The target is the Swiss Army Knife 2H phosphoesterase domain-containing protein from Legionella.

Target sequence: MKEHFEQYNMIHLSCKTALNKAGTLKTEGLLEQCDNYCYLKIDDDYIHLIYPILSAHYDVDKPDYFRLPEDVGAHISVIYPEENVTLNREHIGQKHFFRVDGLIKAKFGLKEYFVLSVTSPTLAVFRQKYYLDPKPTFKGQQVVFHITVGVRTEPDNIIIE

Starting minibinder sequence: MSKKQELFAKKLEENGIEVTDELLEVFAEIVDLKEENMKEDFDESMLQIIINYYVDEIKQDGSDAFVDWKLEEIESLKESLEAQQ

The two are predicted to dock like this:
């Protein structure tokens, strides 16, 4: 039985400045693969230009995707490694388009993820070619396609005063 | 009109959208390029999903905006496919 998408304290954010900035960026990317991980590589400006806007309004850190030259940068996860499919290389370089649907804050454990939710019918059908659910599954949970533009780790101590 | 264009035109009519030569021409070109881009990953179920998605885009943003966006996607796909050769 497949798990259905569940809302993990999901809050839609109405930061118009961030959404307007997203509207200026190309909504396309190229499929890339690292081992059993498949992702759509997109314009790094999704993080470089949107994260500063978010950090002005929220307590948020920049995603850790730019430490080394080989790091993935801005991306949309398409097939997570734990989904354990054998990927062929014929799809590397396929171009896919997406639509940015909104800005969401979602809690998962001690982390809050600030993400642009996206829709891409071609990525959804691509997953189905590997007999996967149209929506990605991360650690047993269905998630929407998304671009992570910020991350916050909640403090484990509350200091009153 | 190709069979793909007939399917799109029917869906446009079902949703009260004026069928124009411009919409049909842009649709045919973008779909042909997507077939080339995805090869065997592109099938009839993909075509139906794309048609529904395009109709929703037109309902939300209007036909002129849809055409502008698809012309940009067409150029981007052409560049990507040329780079692969």

All structures and binding effects here are model predictions, and experiments might show something different.

Problem: The starting design is the first baseline. What is the effect of alanine in place of Tyr53, on the binder's third helix?

Solution: Predicted affinity is about the same, so the baseline stays. The tyrosine rests against target Thr119 and Pro121, while alanine reaches only Pro121. Binder Met38 also loses target His96, but binder Asn37 and Ile50 gain contact with target Gln94 and Thr122, respectively, which may compensate.

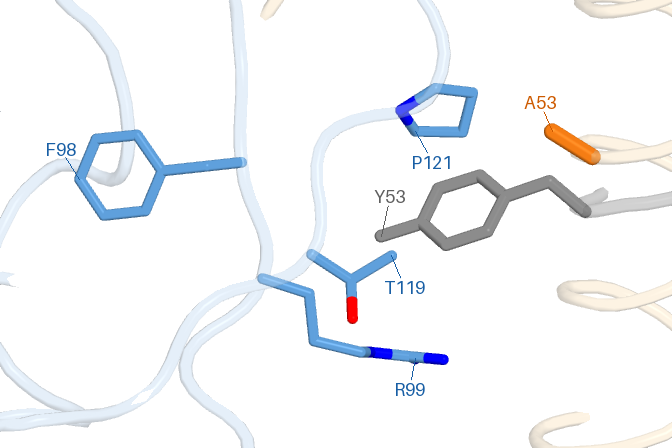
Alanine in place of Tyr53 near target Arg99, Thr119 and Pro121, with the old side chain gray, the new one orange and target residues blue. In every panel, a dashed line is a polar contact in that particular model; a bond that most other predictions lack is treated as absent in the text.

Problem: How does the binder fare with asparagine in place of Asp41, in a loop?

Solution: The calculation strongly disfavors it, and the baseline is kept. Aspartate hydrogen-bonds to target Gln94, whereas the variant has no reliably modelled binding position. Asparagine is similar in size, which suggests that the negative charge or the paired acceptor oxygens matter.

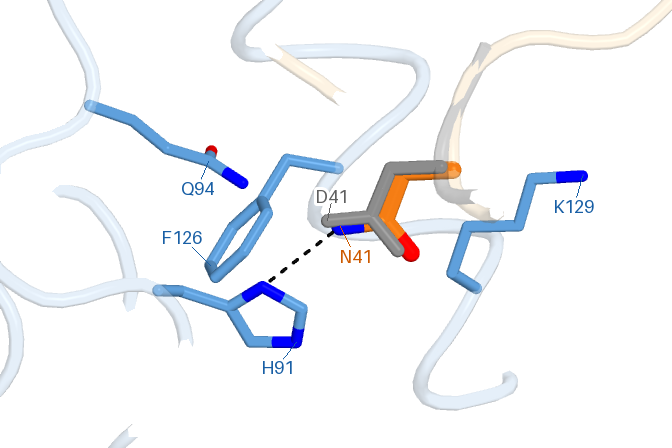
Asparagine in place of Asp41, with target His91, Gln94, Phe126 and Lys129.

Problem: What follows from tyrosine in place of Glu57, on the third helix?

Solution: Predicted affinity is much lower, and the mutation is dropped. Glutamate only grazes target Arg99, yet with tyrosine the model cannot place the binder with confidence. Opposite charges attract even without close contact, so losing the acid may be the cause.

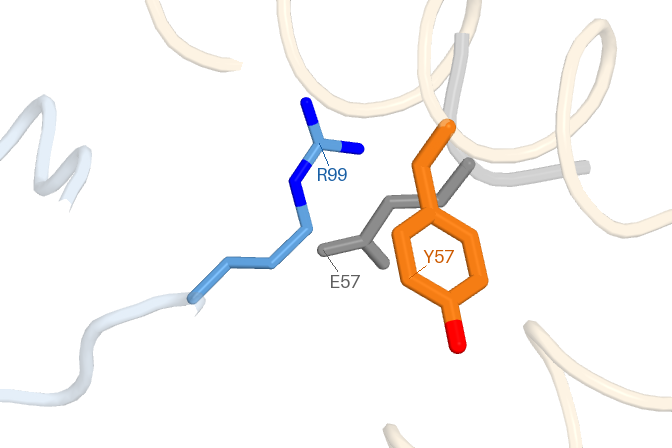
Tyrosine in place of Glu57, with target Arg99.

Problem: This step puts aspartate in place of Glu73, on the fourth helix. What happens?

Solution: The modelled interface deteriorates sharply, so glutamate stays. It lies against target Phe97, in a strand, while the variant yields no dependable arrangement of the complex. Aspartate keeps the charge but is a carbon shorter and less suited to helices, and either difference could matter.

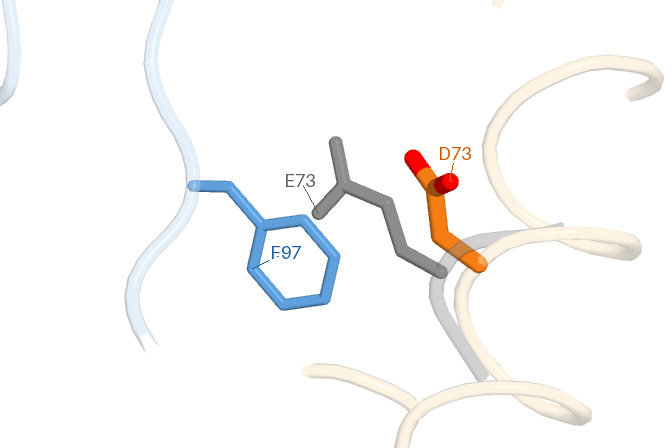
Aspartate in place of Glu73, laid onto the earlier design's pose, with target Phe97.

Problem: What does leucine in place of Gln84, near the end of the fourth helix, do?

Solution: Predicted affinity hardly moves, and the baseline stands. Both side chains merely brush target Gly93, so a hydrophobic residue seems to find little to bury itself against.

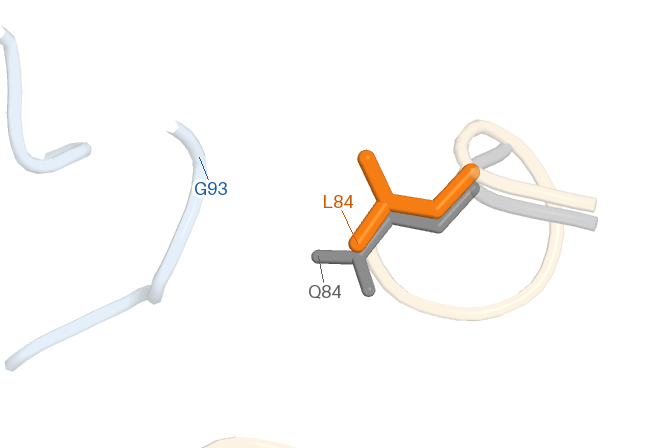
Leucine in place of Gln84, with target Gly93.

Problem: How does methionine in place of Leu77, on the fourth helix, compare with the baseline?

Solution: Predicted affinity decreases greatly, and leucine is retained. It sits against target Lys95 and Phe97, but the methionine variant's placement is uncertain. Both residues are hydrophobic, so leucine's branched, less flexible shape may be what suits this spot.

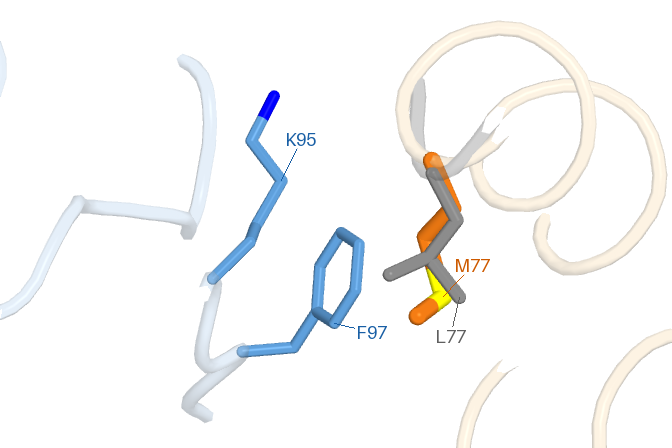
Methionine in place of Leu77, laid onto the earlier design's pose, with target Lys95 and Phe97.

Problem: What is the result of arginine in place of the binder's Gln84?

Solution: Predicted affinity increases, and this variant becomes the baseline. Glutamine skims target Gly93, while the longer arginine also reaches Gln94 and Lys95. Its reach and polar tip may help, though such light contacts do not fully explain the gain.

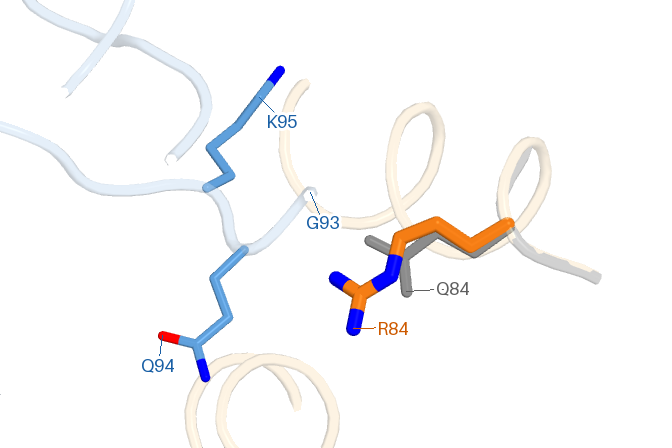
Arginine in place of Gln84, with target Gly93, Gln94 and Lys95.

Problem: With Arg84 carried forward, what comes of glutamine in place of Asn37, on the second helix?

Solution: This mutation is heavily disfavored by the calculation and is set aside. Asparagine hydrogen-bonds to the backbone of target Lys95, and the variant has no trustworthy docked structure. A strand's backbone has little freedom to adjust, so the same amide on a longer arm probably misses its partner.

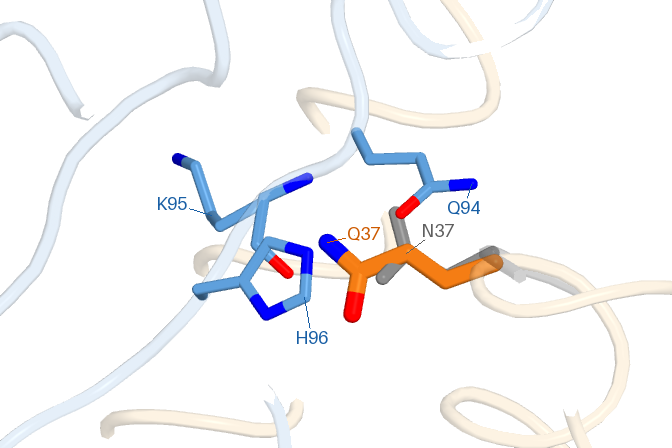
Glutamine in place of Asn37, laid onto the earlier design's pose, with target Gln94, Lys95 and His96.

Problem: What happens with tyrosine in place of Gln60, on the third helix?

Solution: Predicted affinity is essentially unchanged, as is the baseline. Glutamine has only a glancing contact with target Arg99, and tyrosine makes no consistent contact at all, so little appears to be lost or gained.

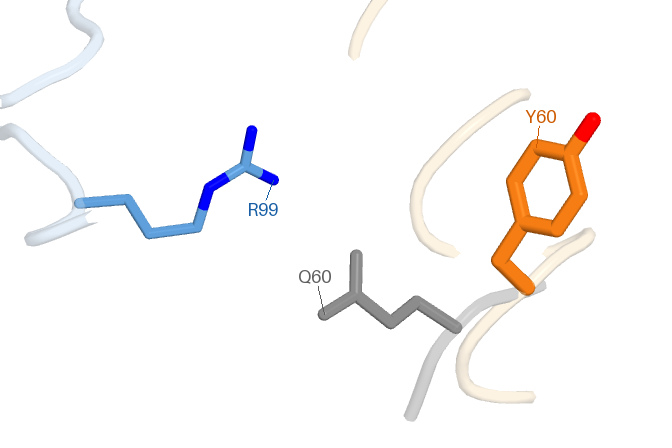
Tyrosine in place of Gln60, with target Arg99.

Problem: This step puts alanine in place of the binder's Arg84. How does it fare?

Solution: Predicted affinity is lower, so arginine remains. Its light contacts with target Gly93, Gln94 and Lys95 disappear, and a hydrogen bond gained between the backbone of binder Ser76 and target Lys95 evidently does not make up for them. Together with the leucine result, this suggests a benefit from a long, polar side chain.

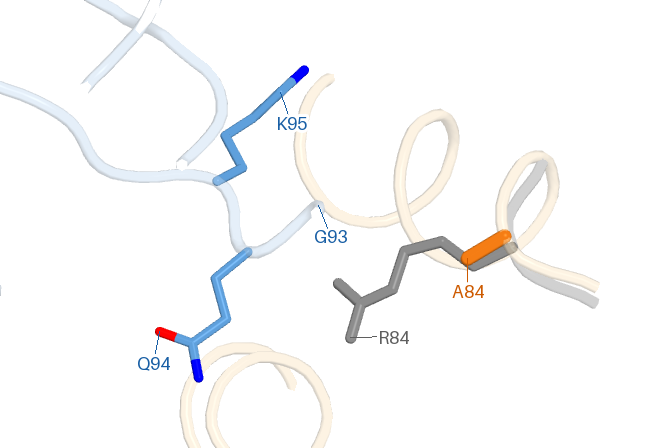
Alanine in place of Arg84, with target Gly93, Gln94 and Lys95.

Problem: What is the effect of aspartate in place of Glu40, in a binder loop?

Solution: The calculation shows no real preference, and the baseline holds. Glutamate has no persistent target contact in this baseline, and aspartate just grazes target Lys129. Binder Asn37 gains contact with target Gln94, to no evident benefit. Either acid seems acceptable at this peripheral position.

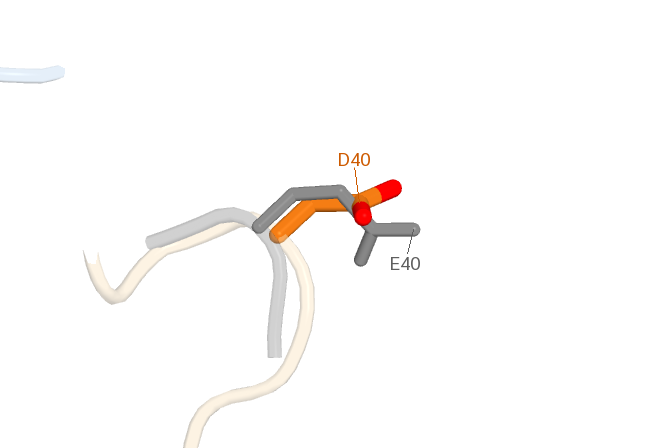
Aspartate in place of Glu40, with no target residue close enough to be drawn.

Problem: How does serine in place of Asp41, in the same loop, affect the design?

Solution: The modelled interface deteriorates, and the mutation is not kept. In this baseline, aspartate hydrogen-bonds to target His91 and Gln94. The shorter serine forms neither bond and only brushes those residues and Lys129. Since asparagine is also disfavored, the carboxylate itself appears important.

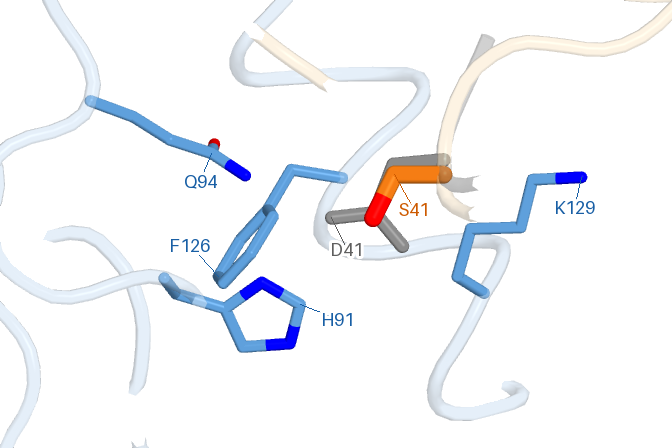
Serine in place of Asp41, with target His91, Gln94, Phe126 and Lys129.

Problem: What does lysine in place of the binder's Glu73 do?

Solution: Predicted affinity decreases steeply, leaving the baseline as it is. Glutamate rests on target Phe97, but the lysine variant finds no convincing position on the target. Lysine has ample length, so the reversed charge may be at fault, perhaps because target Lys95 is nearby.

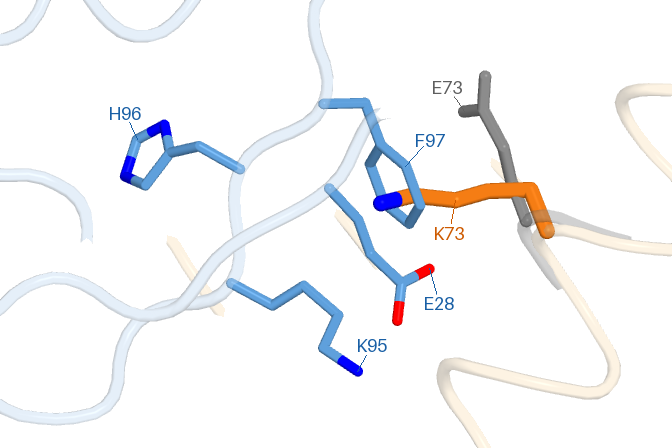
Lysine in place of Glu73, laid onto the earlier design's pose, with target Glu28, Lys95, His96 and Phe97.

Problem: What follows from alanine in place of Met46, on the third helix?

Solution: Predicted affinity is much higher, making this the new baseline. Methionine contacts Thr122 and Val125 on a target helix, and alanine keeps only Val125. However, binder Lys34 now meets Thr122, and binder Met38 gains Val125 and Phe126. Removing bulk plausibly lets the binder's second helix settle against the target. That seems to outweigh the loss of a salt bridge from binder Asp43 to target Lys129, and of binder Leu77's contact with target Lys95.

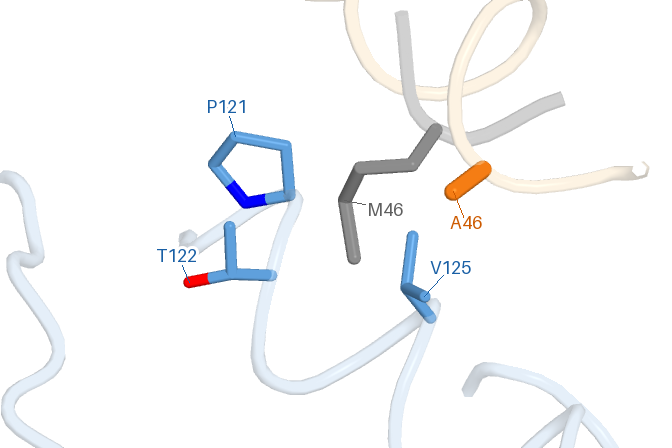
Alanine in place of Met46, with target Pro121, Thr122 and Val125.

Problem: With Ala46 and Arg84 carried forward, how does tryptophan in place of Ser80, on the fourth helix, fare?

Solution: The modelled interface improves, and tryptophan joins the baseline. Serine contacts only target Lys95. The broad indole ring covers Leu30, Gly93 and Lys95 and hydrogen-bonds to the backbone of Gly93, whose lack of a side chain probably leaves room for it. Binder Leu77 also regains target Lys95, while binder Arg84 settles on target Gly93 and hydrogen-bonds to the backbone of Ile92.

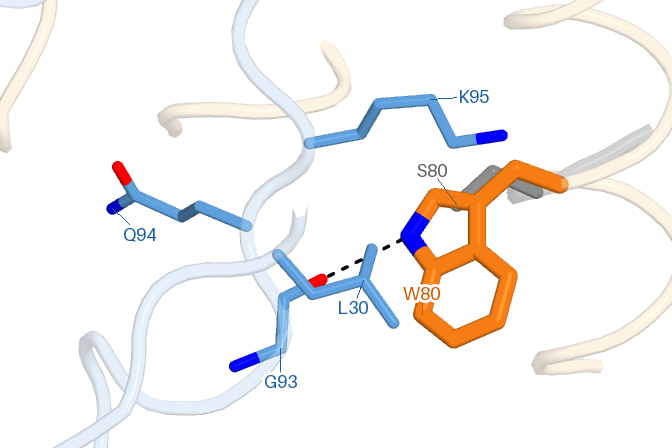
Tryptophan in place of Ser80, with target Leu30, Gly93, Gln94 and Lys95.

Problem: On the baseline that includes Trp80, what is the effect of aspartate in place of Glu73?

Solution: Predicted affinity is again far lower, and glutamate is kept. Aspartate still touches target Phe97, but binder Trp69 loses target Arg99 and binder Arg84 loses its packing on target Gly93. A new contact between binder Ile49 and target Pro121 does not compensate. The shorter side chain may shift how the fourth helix sits.

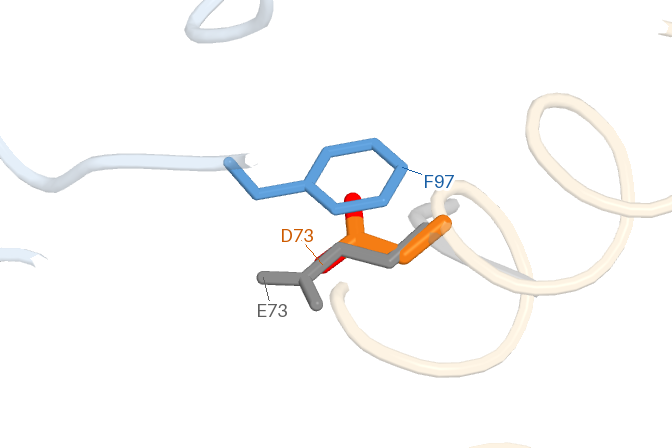
Aspartate in place of Glu73, with target Phe97.

Problem: What happens with threonine in place of the binder's Glu73?

Solution: The calculation disfavors it by a wide margin, so the baseline stays. Both residues lie against target Phe97, and the contacts do not explain the drop. Taken with aspartate and lysine, the result suggests that glutamate's length and negative charge are needed together.

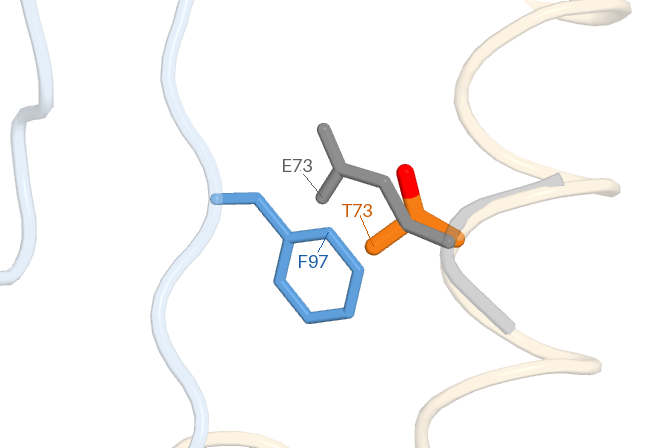
Threonine in place of Glu73, with target Phe97.

Problem: What is the result of arginine in place of Glu57, on the third helix?

Solution: The modelled interface deteriorates greatly, and the mutation is discarded. Glutamate lightly touches target Arg99, whereas arginine presses against it, bringing positive charges together. Binder Trp69 loses Arg99, and binder Arg84 loses its contacts with target Ile92 and Gly93. Repulsion probably contributes, but neutral tyrosine is also strongly disfavored, pointing to the missing acid as a shared cause.

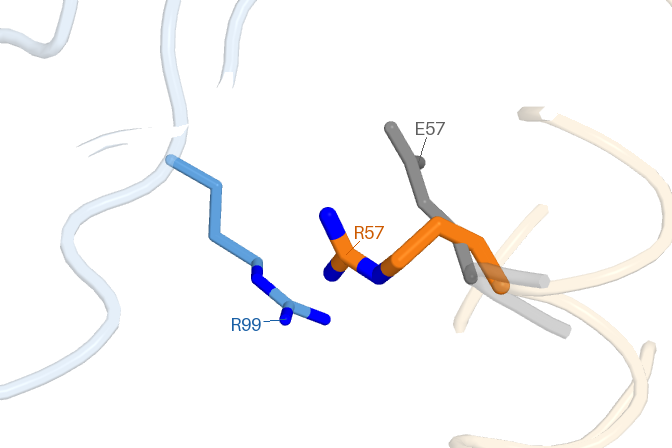
Arginine in place of Glu57, with target Arg99.

The best design overall has alanine in place of Met46, tryptophan in place of Ser80 and arginine in place of Gln84. Its interface is modelled with confidence, and its predicted affinity is far higher than that of the starting design.

Final sequence: MSKKQELFAKKLEENGIEVTDELLEVFAEIVDLKEENMKEDFDESALQIIINYYVDEIKQDGSDAFVDWKLEEIESLKEWLEARQ

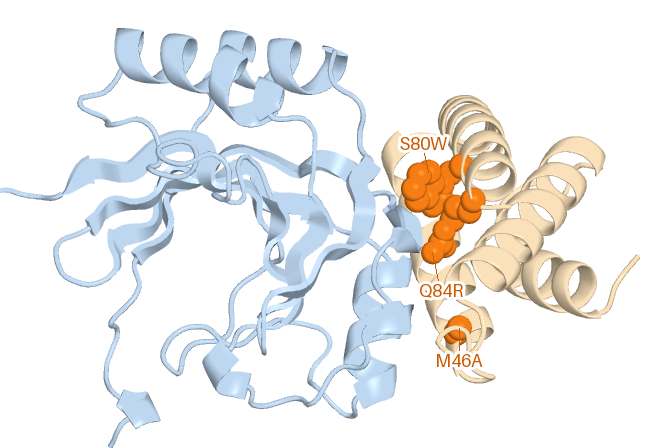
The final complex, with the target pale blue, the binder pale orange and side chains that differ from the start as orange spheres.

Along the target strand from Gly93 to Arg99, the predictions favor closely matched binder side chains: a short amide at Asn37 for the Lys95 backbone, a long acid at Glu73 against Phe97, and a branched hydrophobe at Leu77 over Lys95 and Phe97. They also favor a large hydrogen-bonding ring at Trp80 over target Leu30 and Gly93, with the long, polar Arg84 reaching the Ile92 backbone. Binder Asp41 supplies a carboxylate for target His91 and Gln94, and binder Glu57 and Asp61 supply acids near target Arg99, with Asp61 forming a salt bridge to it.

Against the target helix bearing Thr122, Val125 and Phe126, the calculation prefers a small residue at binder position 46, apparently leaving room for Met38 to pack. Binder positions 40, 53 and 60 tolerate the mutations tried. The predictions argue against bulk at 46, removing the acids at 41, 57 or 73, and even conservative replacements at 37, 73 and 77.